# Design review of a nanobody against pyrroloquinoline quinone biosynthesis protein D

The target was pyrroloquinoline quinone biosynthesis protein D from Methylacidiphilum.

Target sequence: MEGAELKRVEIPDWICYERFENEMILLDPTTWNYYRLDSYGGVLWEKLSSLKGDVEALKRWVGEHFDGDPRQMQSDIDRFVKQLIESGLLLLPSDLDRVQCK

Starting nanobody, numbered sequentially rather than by an antibody scheme: QVQLQESGGGLVQPGGSLRLSCAASGFWSDTKEASWVRQAPGKGLEVVSDIGVKVIMYYYADSVRGRFTISRDNAKNTLYLQMNSLKPEDTAVYYCAKWQYVIHFLSHLYRGPGTQVTVSS

Predicted starting complex, target first:
Amino acid sequence: MEGAELKRVEIPDWICYERFENEMILLDPTTWNYYRLDSYGGVLWEKLSSLKGDVEALKRWVGEHFDGDPRQMQSDIDRFVKQLIESGLLLLPSDLDRVQCK
Amino acid sequence: QVQLQESGGGLVQPGGSLRLSCAASGFWSDTKEASWVRQAPGKGLEVVSDIGVKVIMYYYADSVRGRFTISRDNAKNTLYLQMNSLKPEDTAVYYCAKWQYVIHFLSHLYRGPGTQVTVSS
């Protein structure tokens, strides 16, 4: 089963990144972990940043600018977002879930 | 559990040569690329050179292109960096590293403990 669908995420302002050729290297200075996004992942990261974390807008943009199976592309974006959250490179929306935890 | 162990560092005069080796225990099957990365005193980590594991590809940082050569010996599970025409600016701790897939588009850097290279007259 695919992970939960997220409509918005937050982009940490402390993640350092640099494009290199068509790839992207990211540093999380709170953990000193380094990551590399391939060409497509780097495009998604930058576009998601310009869309201020709006995952639904990212899915529409990808569907308009790339060829492929729309369901597979949307699933890939959900997997991308989930994995970056698990790695600490994207953040869950913080407000409502934290308030309701207790 | 993958272990990476660098060797071959040392003190060398400008213009000299060194060959770094990296012994790897474990499998490269989860690995996109093998790399040499370095960290100079007071600086961040720099990717010096990459070599593809599954596809033929090579990368060299502009500062080392033409002087350094990355290679692999698959039979010995060993990565090499031949460093020629060394400059004081090459002084750094050099790490053997692998970029292990987290998922298809994202990989995480794993590195050994490093070997010191010092280029000084």
């Amino acid at each position: 089963m695919e992970g939960a669908e997220l409509k918005r995420v937050e982009i940490p302002d402390w993640i350092c990144y640099e494009r290199f050729e068509n790839e992207m290297i990211l540093l999380d200075p709170t953990t000193w972990n380094y990551y590399r996004l391939d060409s497509y992942g780097g495009v998604l990261w930058e576009k998601l940043s310009s869309l201020k974390g709006d995952v639904e807008a990212l899915k529409r943009w990808v569907g308009e600018h790339f060829d492929g199976d729309p369901r597979q592309m949307q699933s890939d974006i959900d997997r991308f977002v989930k994995q970056l959250i698990e790695s600490g490179l994207l953040l869950l929306p913080s407000d409502l879930d934290r308030v309701q935890c207790k | 559990q993958v272990q990476l162990q660098e060797s071959g560092g040392g003190l060398v005069q400008p213009g000299g040569s060194l060959r770094l080796s990296c012994a790897a225990s474990g499998f490269w099957s989860d690995t996109k690329e093998a790399s040499w990365v370095r960290q100079a005193p007071g600086k961040g980590l720099e990717v010096v050179s990459d070599i593809g594991v599954k596809v033929i590809m090579y990368y060299y940082a502009d500062s080392v292109r033409g002087r350094f050569t990355i290679s692999r010996d698959n039979a010995k599970n060993t990565l090499y960096l031949q460093m020629n025409s060394l400059k004081p600016e090459d002084t750094a701790v050099y790490y053997c590293a692998k970029w292990q897939y987290v998922i298809h588009f994202l990989s995480h850097l794993y590195r050994g403990p490093g070997t010191q290279v010092t280029v000084s007259s």

All structures and binding effects described here were computed, not measured.

## The binder's CDR3 loop

Round 1 changed Leu106 to Ser in the binder's CDR3, and the swap was predicted to be deleterious. It exchanged a hydrophobic side chain for a small polar one. Neither the starting design nor the variant could be placed reliably on the target, so no particular contact could be blamed.

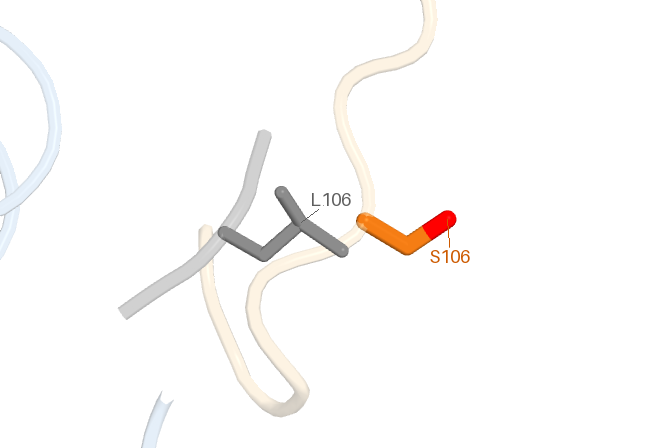
Leu106 to Ser, with the old binder laid onto the new pose, the old side chain gray and the new one orange; target residues, blue in close-ups, are too distant to be drawn here. These views use one predicted model apiece and draw its polar contacts as dashes; a bond that most other predictions lack is treated as absent in the text.

In round 2, Trp99 to Phe in CDR3 was expected to reduce affinity. The position stayed aromatic but gave up the larger indole ring and its hydrogen-bond donor. With both poses uncertain, it was unclear whether either feature mattered.

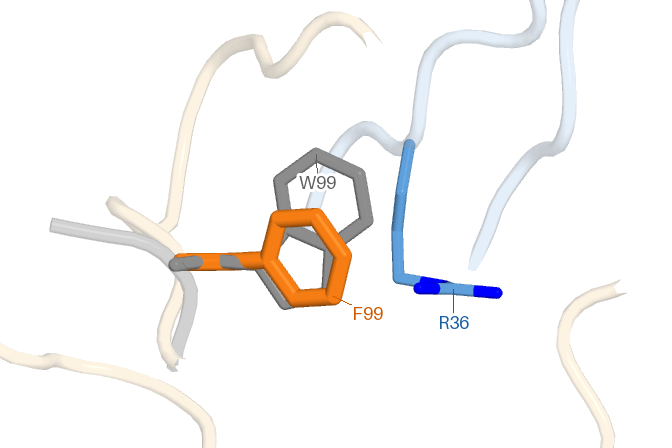
Trp99 to Phe, with the old binder laid onto the new pose and target Arg36 drawn.

Round 3 tried Ser107 to Tyr in the same loop, and predicted affinity was lower. Tyrosine retained a hydroxyl but carried it on a bulky ring. There was no dependable model of the complex in which to judge that bulk.

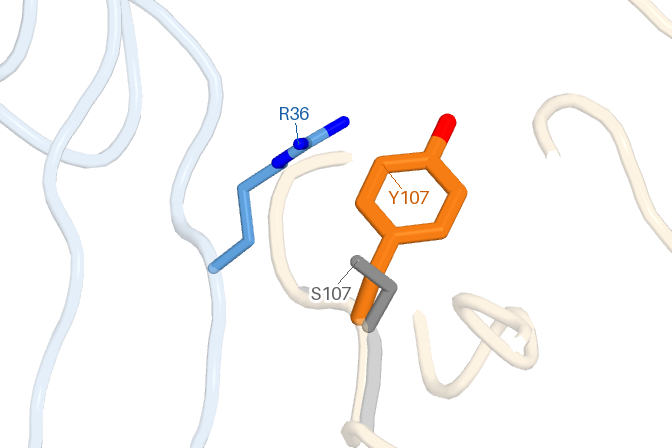
Ser107 to Tyr, shown with target Arg36.

The binder's Leu106 to Ile, in round 4, was predicted to be deleterious. This swap preserved size and hydrophobicity while moving the branch point closer to the backbone. The binding mode remained unresolved and offered no explanation.

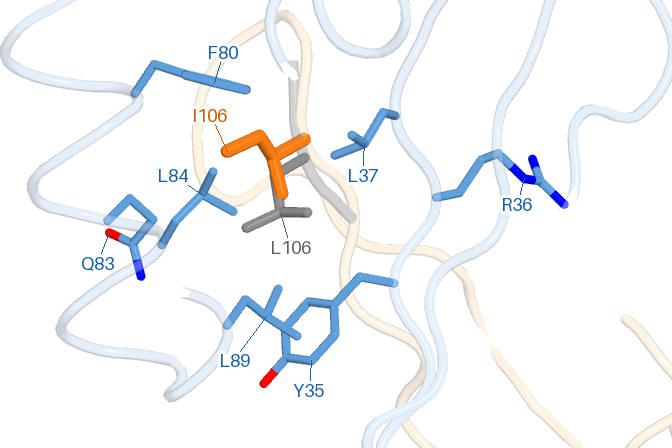
Leu106 to Ile, with target residues including Tyr35, Leu37, Phe80, Leu84 and Leu89.

Round 5 made the converse exchange elsewhere in CDR3, Ile103 to Leu, which was expected to reduce affinity. Again, neither version had a trustworthy position on the target, so the preference between these isomers went unexplained.

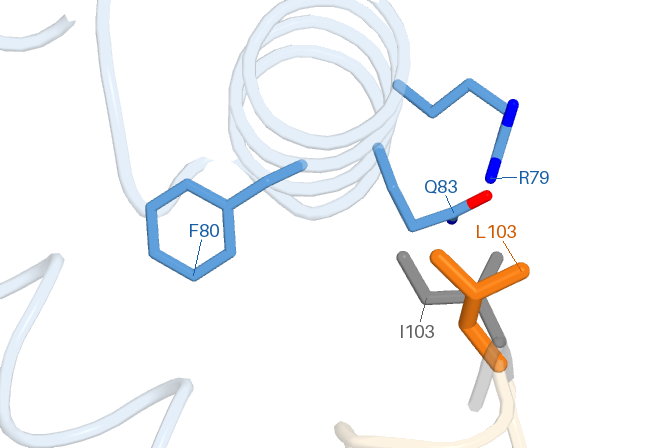
Ile103 to Leu, shown with target Arg79, Phe80 and Gln83.

In round 6, Leu109 to Asp gave lower predicted affinity. A negative charge replaced a hydrophobic side chain late in CDR3, but its surroundings could not be established before or after. The starting design remained the current lead.

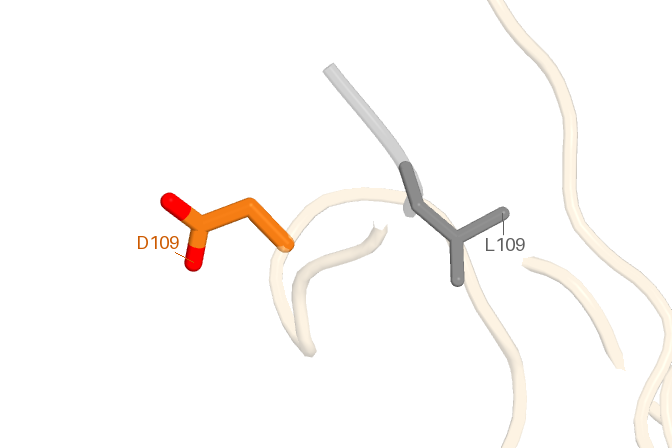
Leu109 to Asp, with the old binder laid onto the new pose and no target residue near enough to draw.

Round 7 changed Phe105 to Met in CDR3 and was predicted to be beneficial. For the first time, the nanobody took up a credible pose. Met105 formed a backbone-to-backbone hydrogen bond with target Asp38 and nestled against the target's Asp38, Tyr40, Gly41 and Phe80.

Methionine is hydrophobic like phenylalanine, but slender and flexible. It may have fitted this partly helical surface where a rigid ring could not, letting the backbones approach, although the earlier pose was too uncertain for a direct comparison. The Met105 design became the current lead.

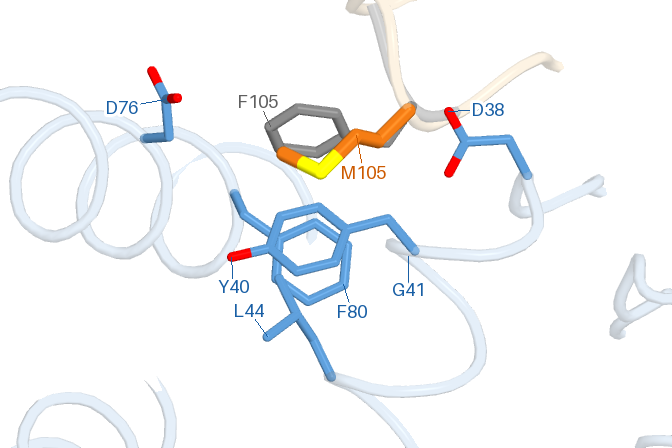
Phe105 to Met, shown with target Asp38, Tyr40, Gly41, Leu44, Asp76 and Phe80.

## The target strand around Arg36

Round 8 changed Glu33 to Arg in the binder's CDR1, a swap expected to reduce affinity. In the current lead, Glu33 formed a salt bridge with target Arg36. With arginine there, the complex could no longer be modelled reliably. A plausible cause was that the reversal turned an attraction into a repulsion.

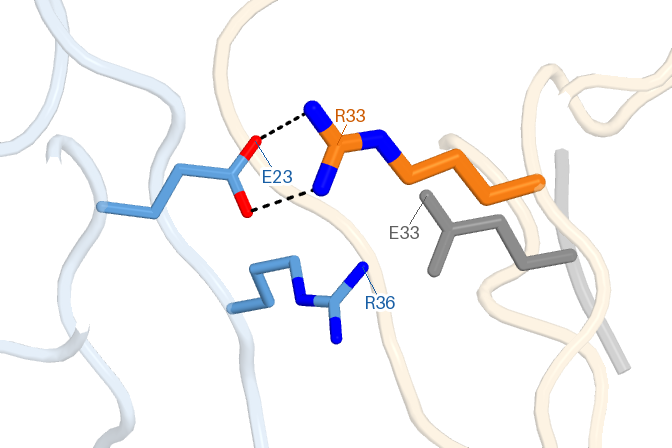
Glu33 to Arg, shown with target Glu23 and Arg36.

With Leu106 to Phe in CDR3, in round 9, predicted affinity was lower. The leucine had rested against a hydrophobic patch formed by target Tyr35, Leu37 and Leu84, whereas the variant had no settled pose. Hydrophobicity alone was apparently insufficient, and the broad, flat ring may have been a poor match in shape.

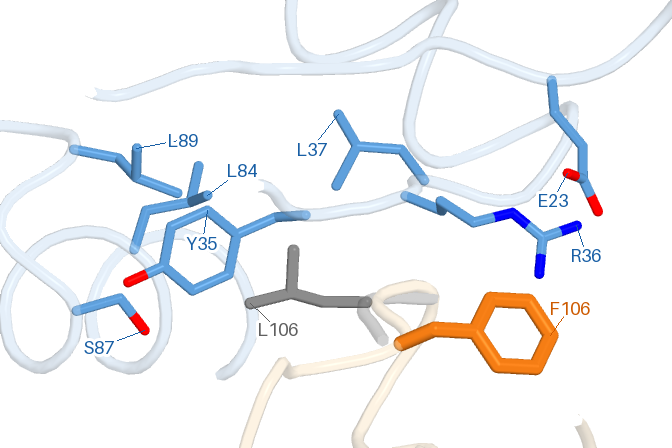
Leu106 to Phe, with target residues including Tyr35, Leu37, Leu84 and Leu89.

Round 10 revisited Leu106 to Ser, now alongside Met105, and the swap was predicted to be deleterious. Serine had little nonpolar surface to offer target Tyr35, Leu37 and Leu84, and the binder's placement became uncertain. Together with the isoleucine and phenylalanine results, this suggested that both leucine's shape and its hydrophobicity mattered.

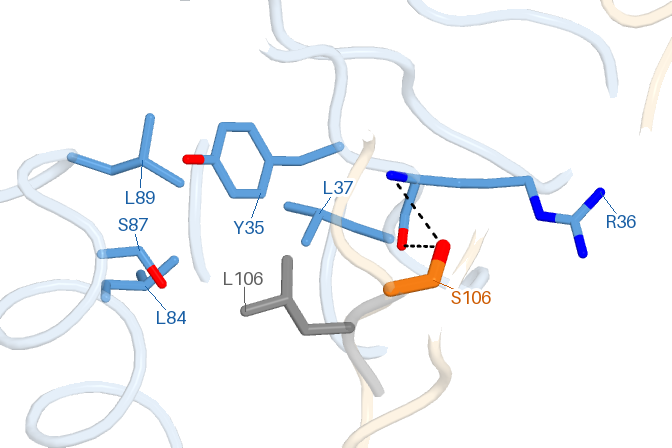
Leu106 to Ser, shown with target Tyr35, Arg36, Leu37, Leu84, Ser87 and Leu89.

In round 11, Ser107 to Phe in CDR3 was expected to reduce affinity sharply. Ser107 had been hydrogen-bonded to target Arg36, backbone to backbone, and the variant lacked a convincing pose. Phenylalanine can make the same bond in principle, so its bulk may have kept the chains apart. That reading also fitted the earlier tyrosine result.

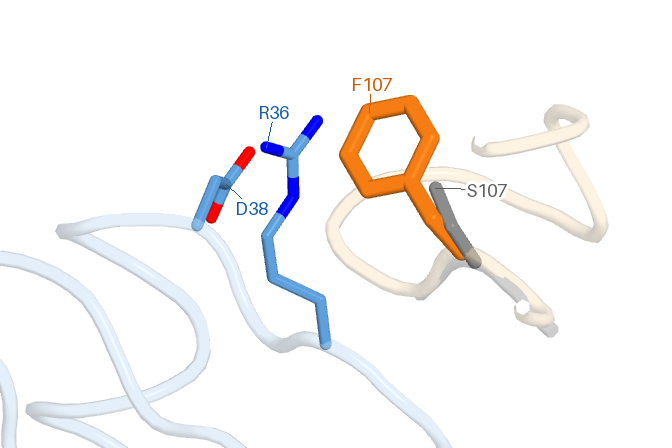
Ser107 to Phe, shown with target Arg36 and Asp38.

Round 12 tried Ser107 to Gly, which was predicted to be deleterious. The model no longer supported a definite pose, leaving the bond to target Arg36 in doubt. Crowding could not explain this result, but glycine's flexibility may have loosened a stretch of CDR3 that needed to lie along the target strand. The current lead still differed from the start only by Met105.

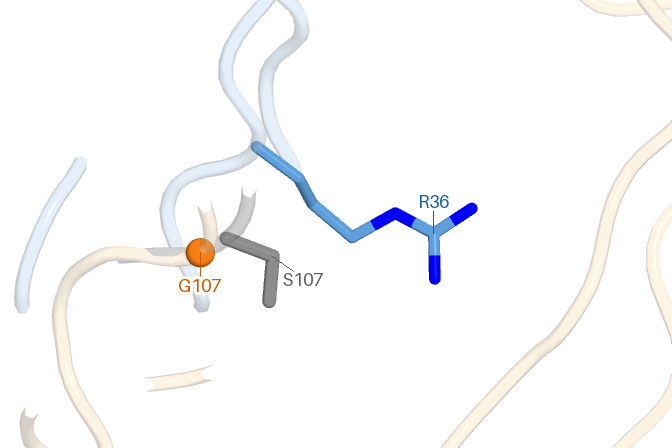
Ser107 to Gly, shown with target Arg36.

## CDR2 and the target's Phe20 to Glu23 segment

Round 13 changed Tyr59 to Lys in the binder's CDR2, and predicted affinity was much higher. Tyrosine had leaned against target Phe20. Lysine kept that contact, reached target Glu21 and formed a salt bridge with target Glu23. Its hydrocarbon stem and charged tip probably suited a site where an aromatic ring adjoined acidic residues.

The predicted gain came despite Lys59 lying near the positive charge of target Arg36. Elsewhere, the binder's framework Leu45 gained a backbone hydrogen bond to target Tyr34, while binder Leu106 lost contact with target Leu84, so a wider adjustment may have contributed. Lys59 was carried forward with Met105 in the current lead.

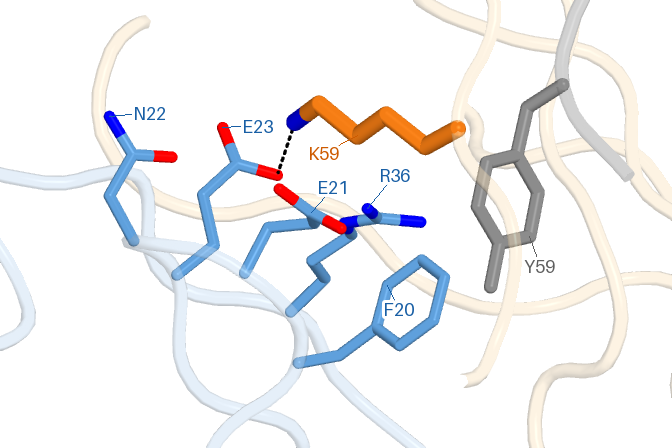
Tyr59 to Lys, shown with target Phe20, Glu21, Asn22, Glu23 and Arg36.

## The target's Phe80 helix and neighbouring strand

In round 14, Ile103 to Phe in CDR3 was expected to enhance affinity. Isoleucine had touched Phe80 and Gln83 on a target helix. Phenylalanine retained both and extended to Arg79 and Leu84. The larger ring probably covered the helical face more fully, an arrangement that would suit both hydrophobic residues and the nonpolar stems of arginine and glutamine. Phe103 joined Lys59 and Met105 in the current lead.

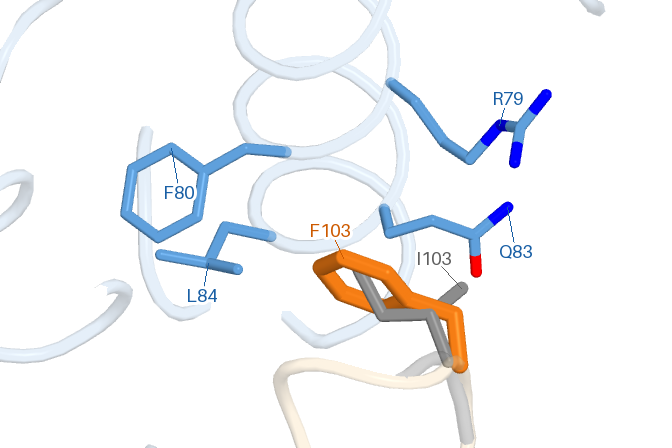
Ile103 to Phe, shown with target Arg79, Phe80, Gln83 and Leu84.

Round 15 changed Ser107 to Val in CDR3, and predicted affinity was lower. Valine preserved the backbone hydrogen bond with target Arg36 and even added packing against that residue. However, the binder's framework Val47 lost its contacts with target Phe20 and Ile25, and binder Lys59 no longer lay near Arg36.

The branched side chain may have shifted the nanobody, costing more in framework packing than it gained locally or by separating like charges. An added contact at the swapped position was a poor guide to the whole interface.

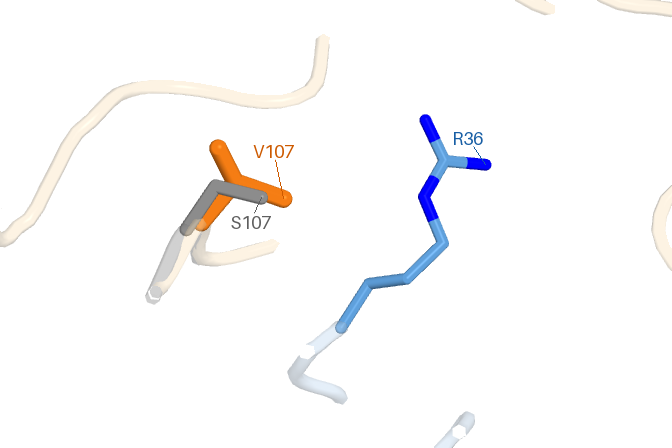
Ser107 to Val, shown with target Arg36.

Round 16 applied Leu106 to Ser to the current lead, where it was predicted to be strongly deleterious. The binder's leucine now lay against target Tyr35, Leu37 and Leu89, and without it no reliable pose emerged. The swaps accepted elsewhere had apparently not made this hydrophobic anchor dispensable.

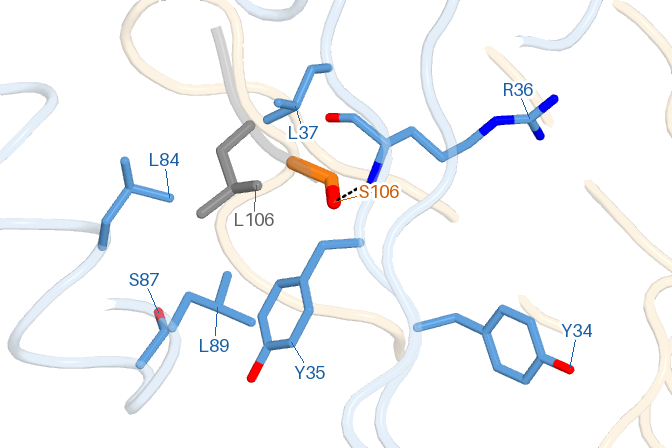
Leu106 to Ser, with target residues including Tyr34, Tyr35, Leu37, Leu84 and Leu89.

The binder's Phe103 to Tyr, in round 17, was expected to reduce affinity. Tyrosine still met target Arg79, Phe80 and Gln83 but lost Leu84. Nearby, binder Leu106 exchanged its contact with target Leu89 for one with Leu84. The added hydroxyl may have been awkward to accommodate on this partly hydrophobic surface, displacing the ring and disturbing its neighbours.

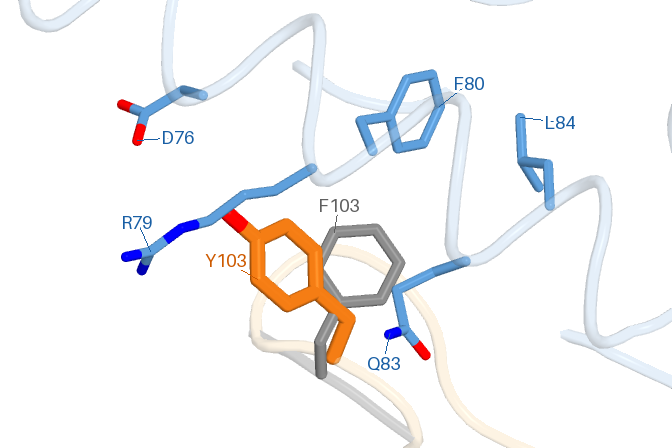
Phe103 to Tyr, shown with target Asp76, Arg79, Phe80, Gln83 and Leu84.

In round 18, Ser107 to Glu in CDR3 gave much lower predicted affinity. An acid beside target Arg36 might have seemed attractive, but serine's bond was to that residue's backbone, which did not mean a side chain could reach its charge. The variant could not be positioned with confidence. Its greater size, or repulsion from nearby target Asp38, may have disrupted the backbone pairing.

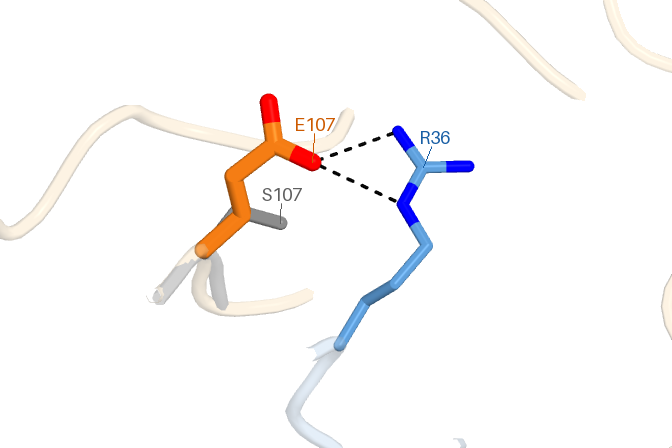
Ser107 to Glu, shown with target Arg36.

## CDR1 between target Glu23 and Arg36

Round 19 returned to the binder's Glu33 to Arg, which was predicted to be deleterious. Glutamate had formed a salt bridge with target Arg36 while lying near the like charge of target Glu23. Arginine reversed the arrangement, bridging to Glu23 and lying near Arg36.

Locally this looked like an even trade, but binder Lys59 also lost its salt bridge with Glu23, suggesting competition for the same acid. Glutamate had been favored before Lys59 was present too, so pairing with Arg36 probably mattered in its own right. The current lead kept Glu33.

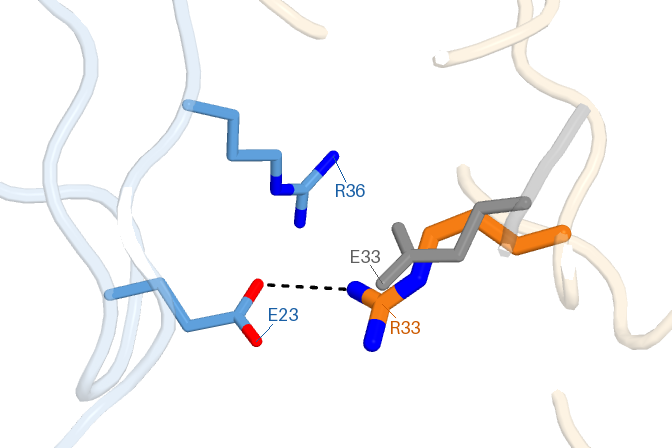
Glu33 to Arg, shown with target Glu23 and Arg36.

## The interface as a whole

The best design overall came from round 14 and combined Tyr59 to Lys, Ile103 to Phe and Phe105 to Met. Its predicted affinity was much higher than that of the starting nanobody, although the modelled interface carried only moderate confidence.

Final sequence: QVQLQESGGGLVQPGGSLRLSCAASGFWSDTKEASWVRQAPGKGLEVVSDIGVKVIMYKYADSVRGRFTISRDNAKNTLYLQMNSLKPEDTAVYYCAKWQYVFHMLSHLYRGPGTQVTVSS

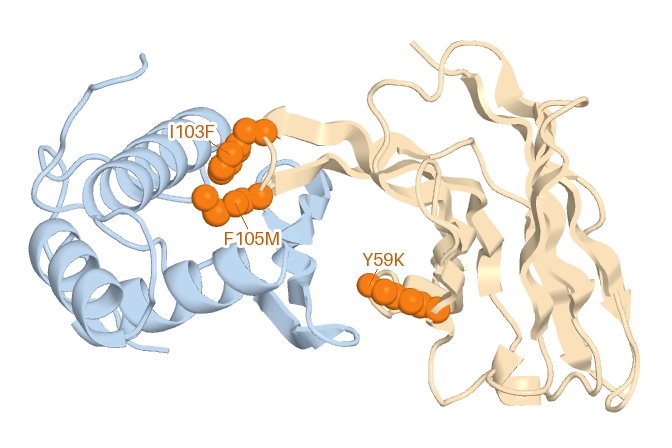
The whole final complex, with the target pale blue, the binder pale orange and the side chains that differ from the start as orange spheres.

In this model, CDR3 carried much of the interface. Its Met105, Ser107 and Leu109 paired backbone to backbone with target Asp38, Arg36 and Tyr34, respectively. Binder Trp99 lay against target Ile25, Tyr34, Tyr35 and Arg36, and binder His108 hydrogen-bonded to target Asn33. The framework added packing through Leu45 and Val47. Binder Lys32, Asp50 and Arg65 formed salt bridges with target Glu23, Arg36 and Glu21, respectively, though no swap tested their importance.

Within CDR3, the predictions favored hydrophobic side chains of particular shapes: a nonpolar aromatic ring at 103 against the Phe80 helix, a flexible methionine at 105 beside target Tyr40 and Gly41, and leucine at 106 against target Tyr35 and Leu37. At 107 they favored serine, small but less flexible than glycine. Outside that loop, they favored complementary charges, with lysine at 59 for target Glu23 and glutamate at 33 for target Arg36.

The predictions argued against reversing the charge at binder position 33, adding a hydroxyl to the ring at 103, shrinking or reshaping Leu106, and placing glycine or an aromatic, branched or acidic side chain at 107. They also disfavored Trp99 to Phe and Leu109 to Asp, although those swaps were tried only while the pose was still uncertain.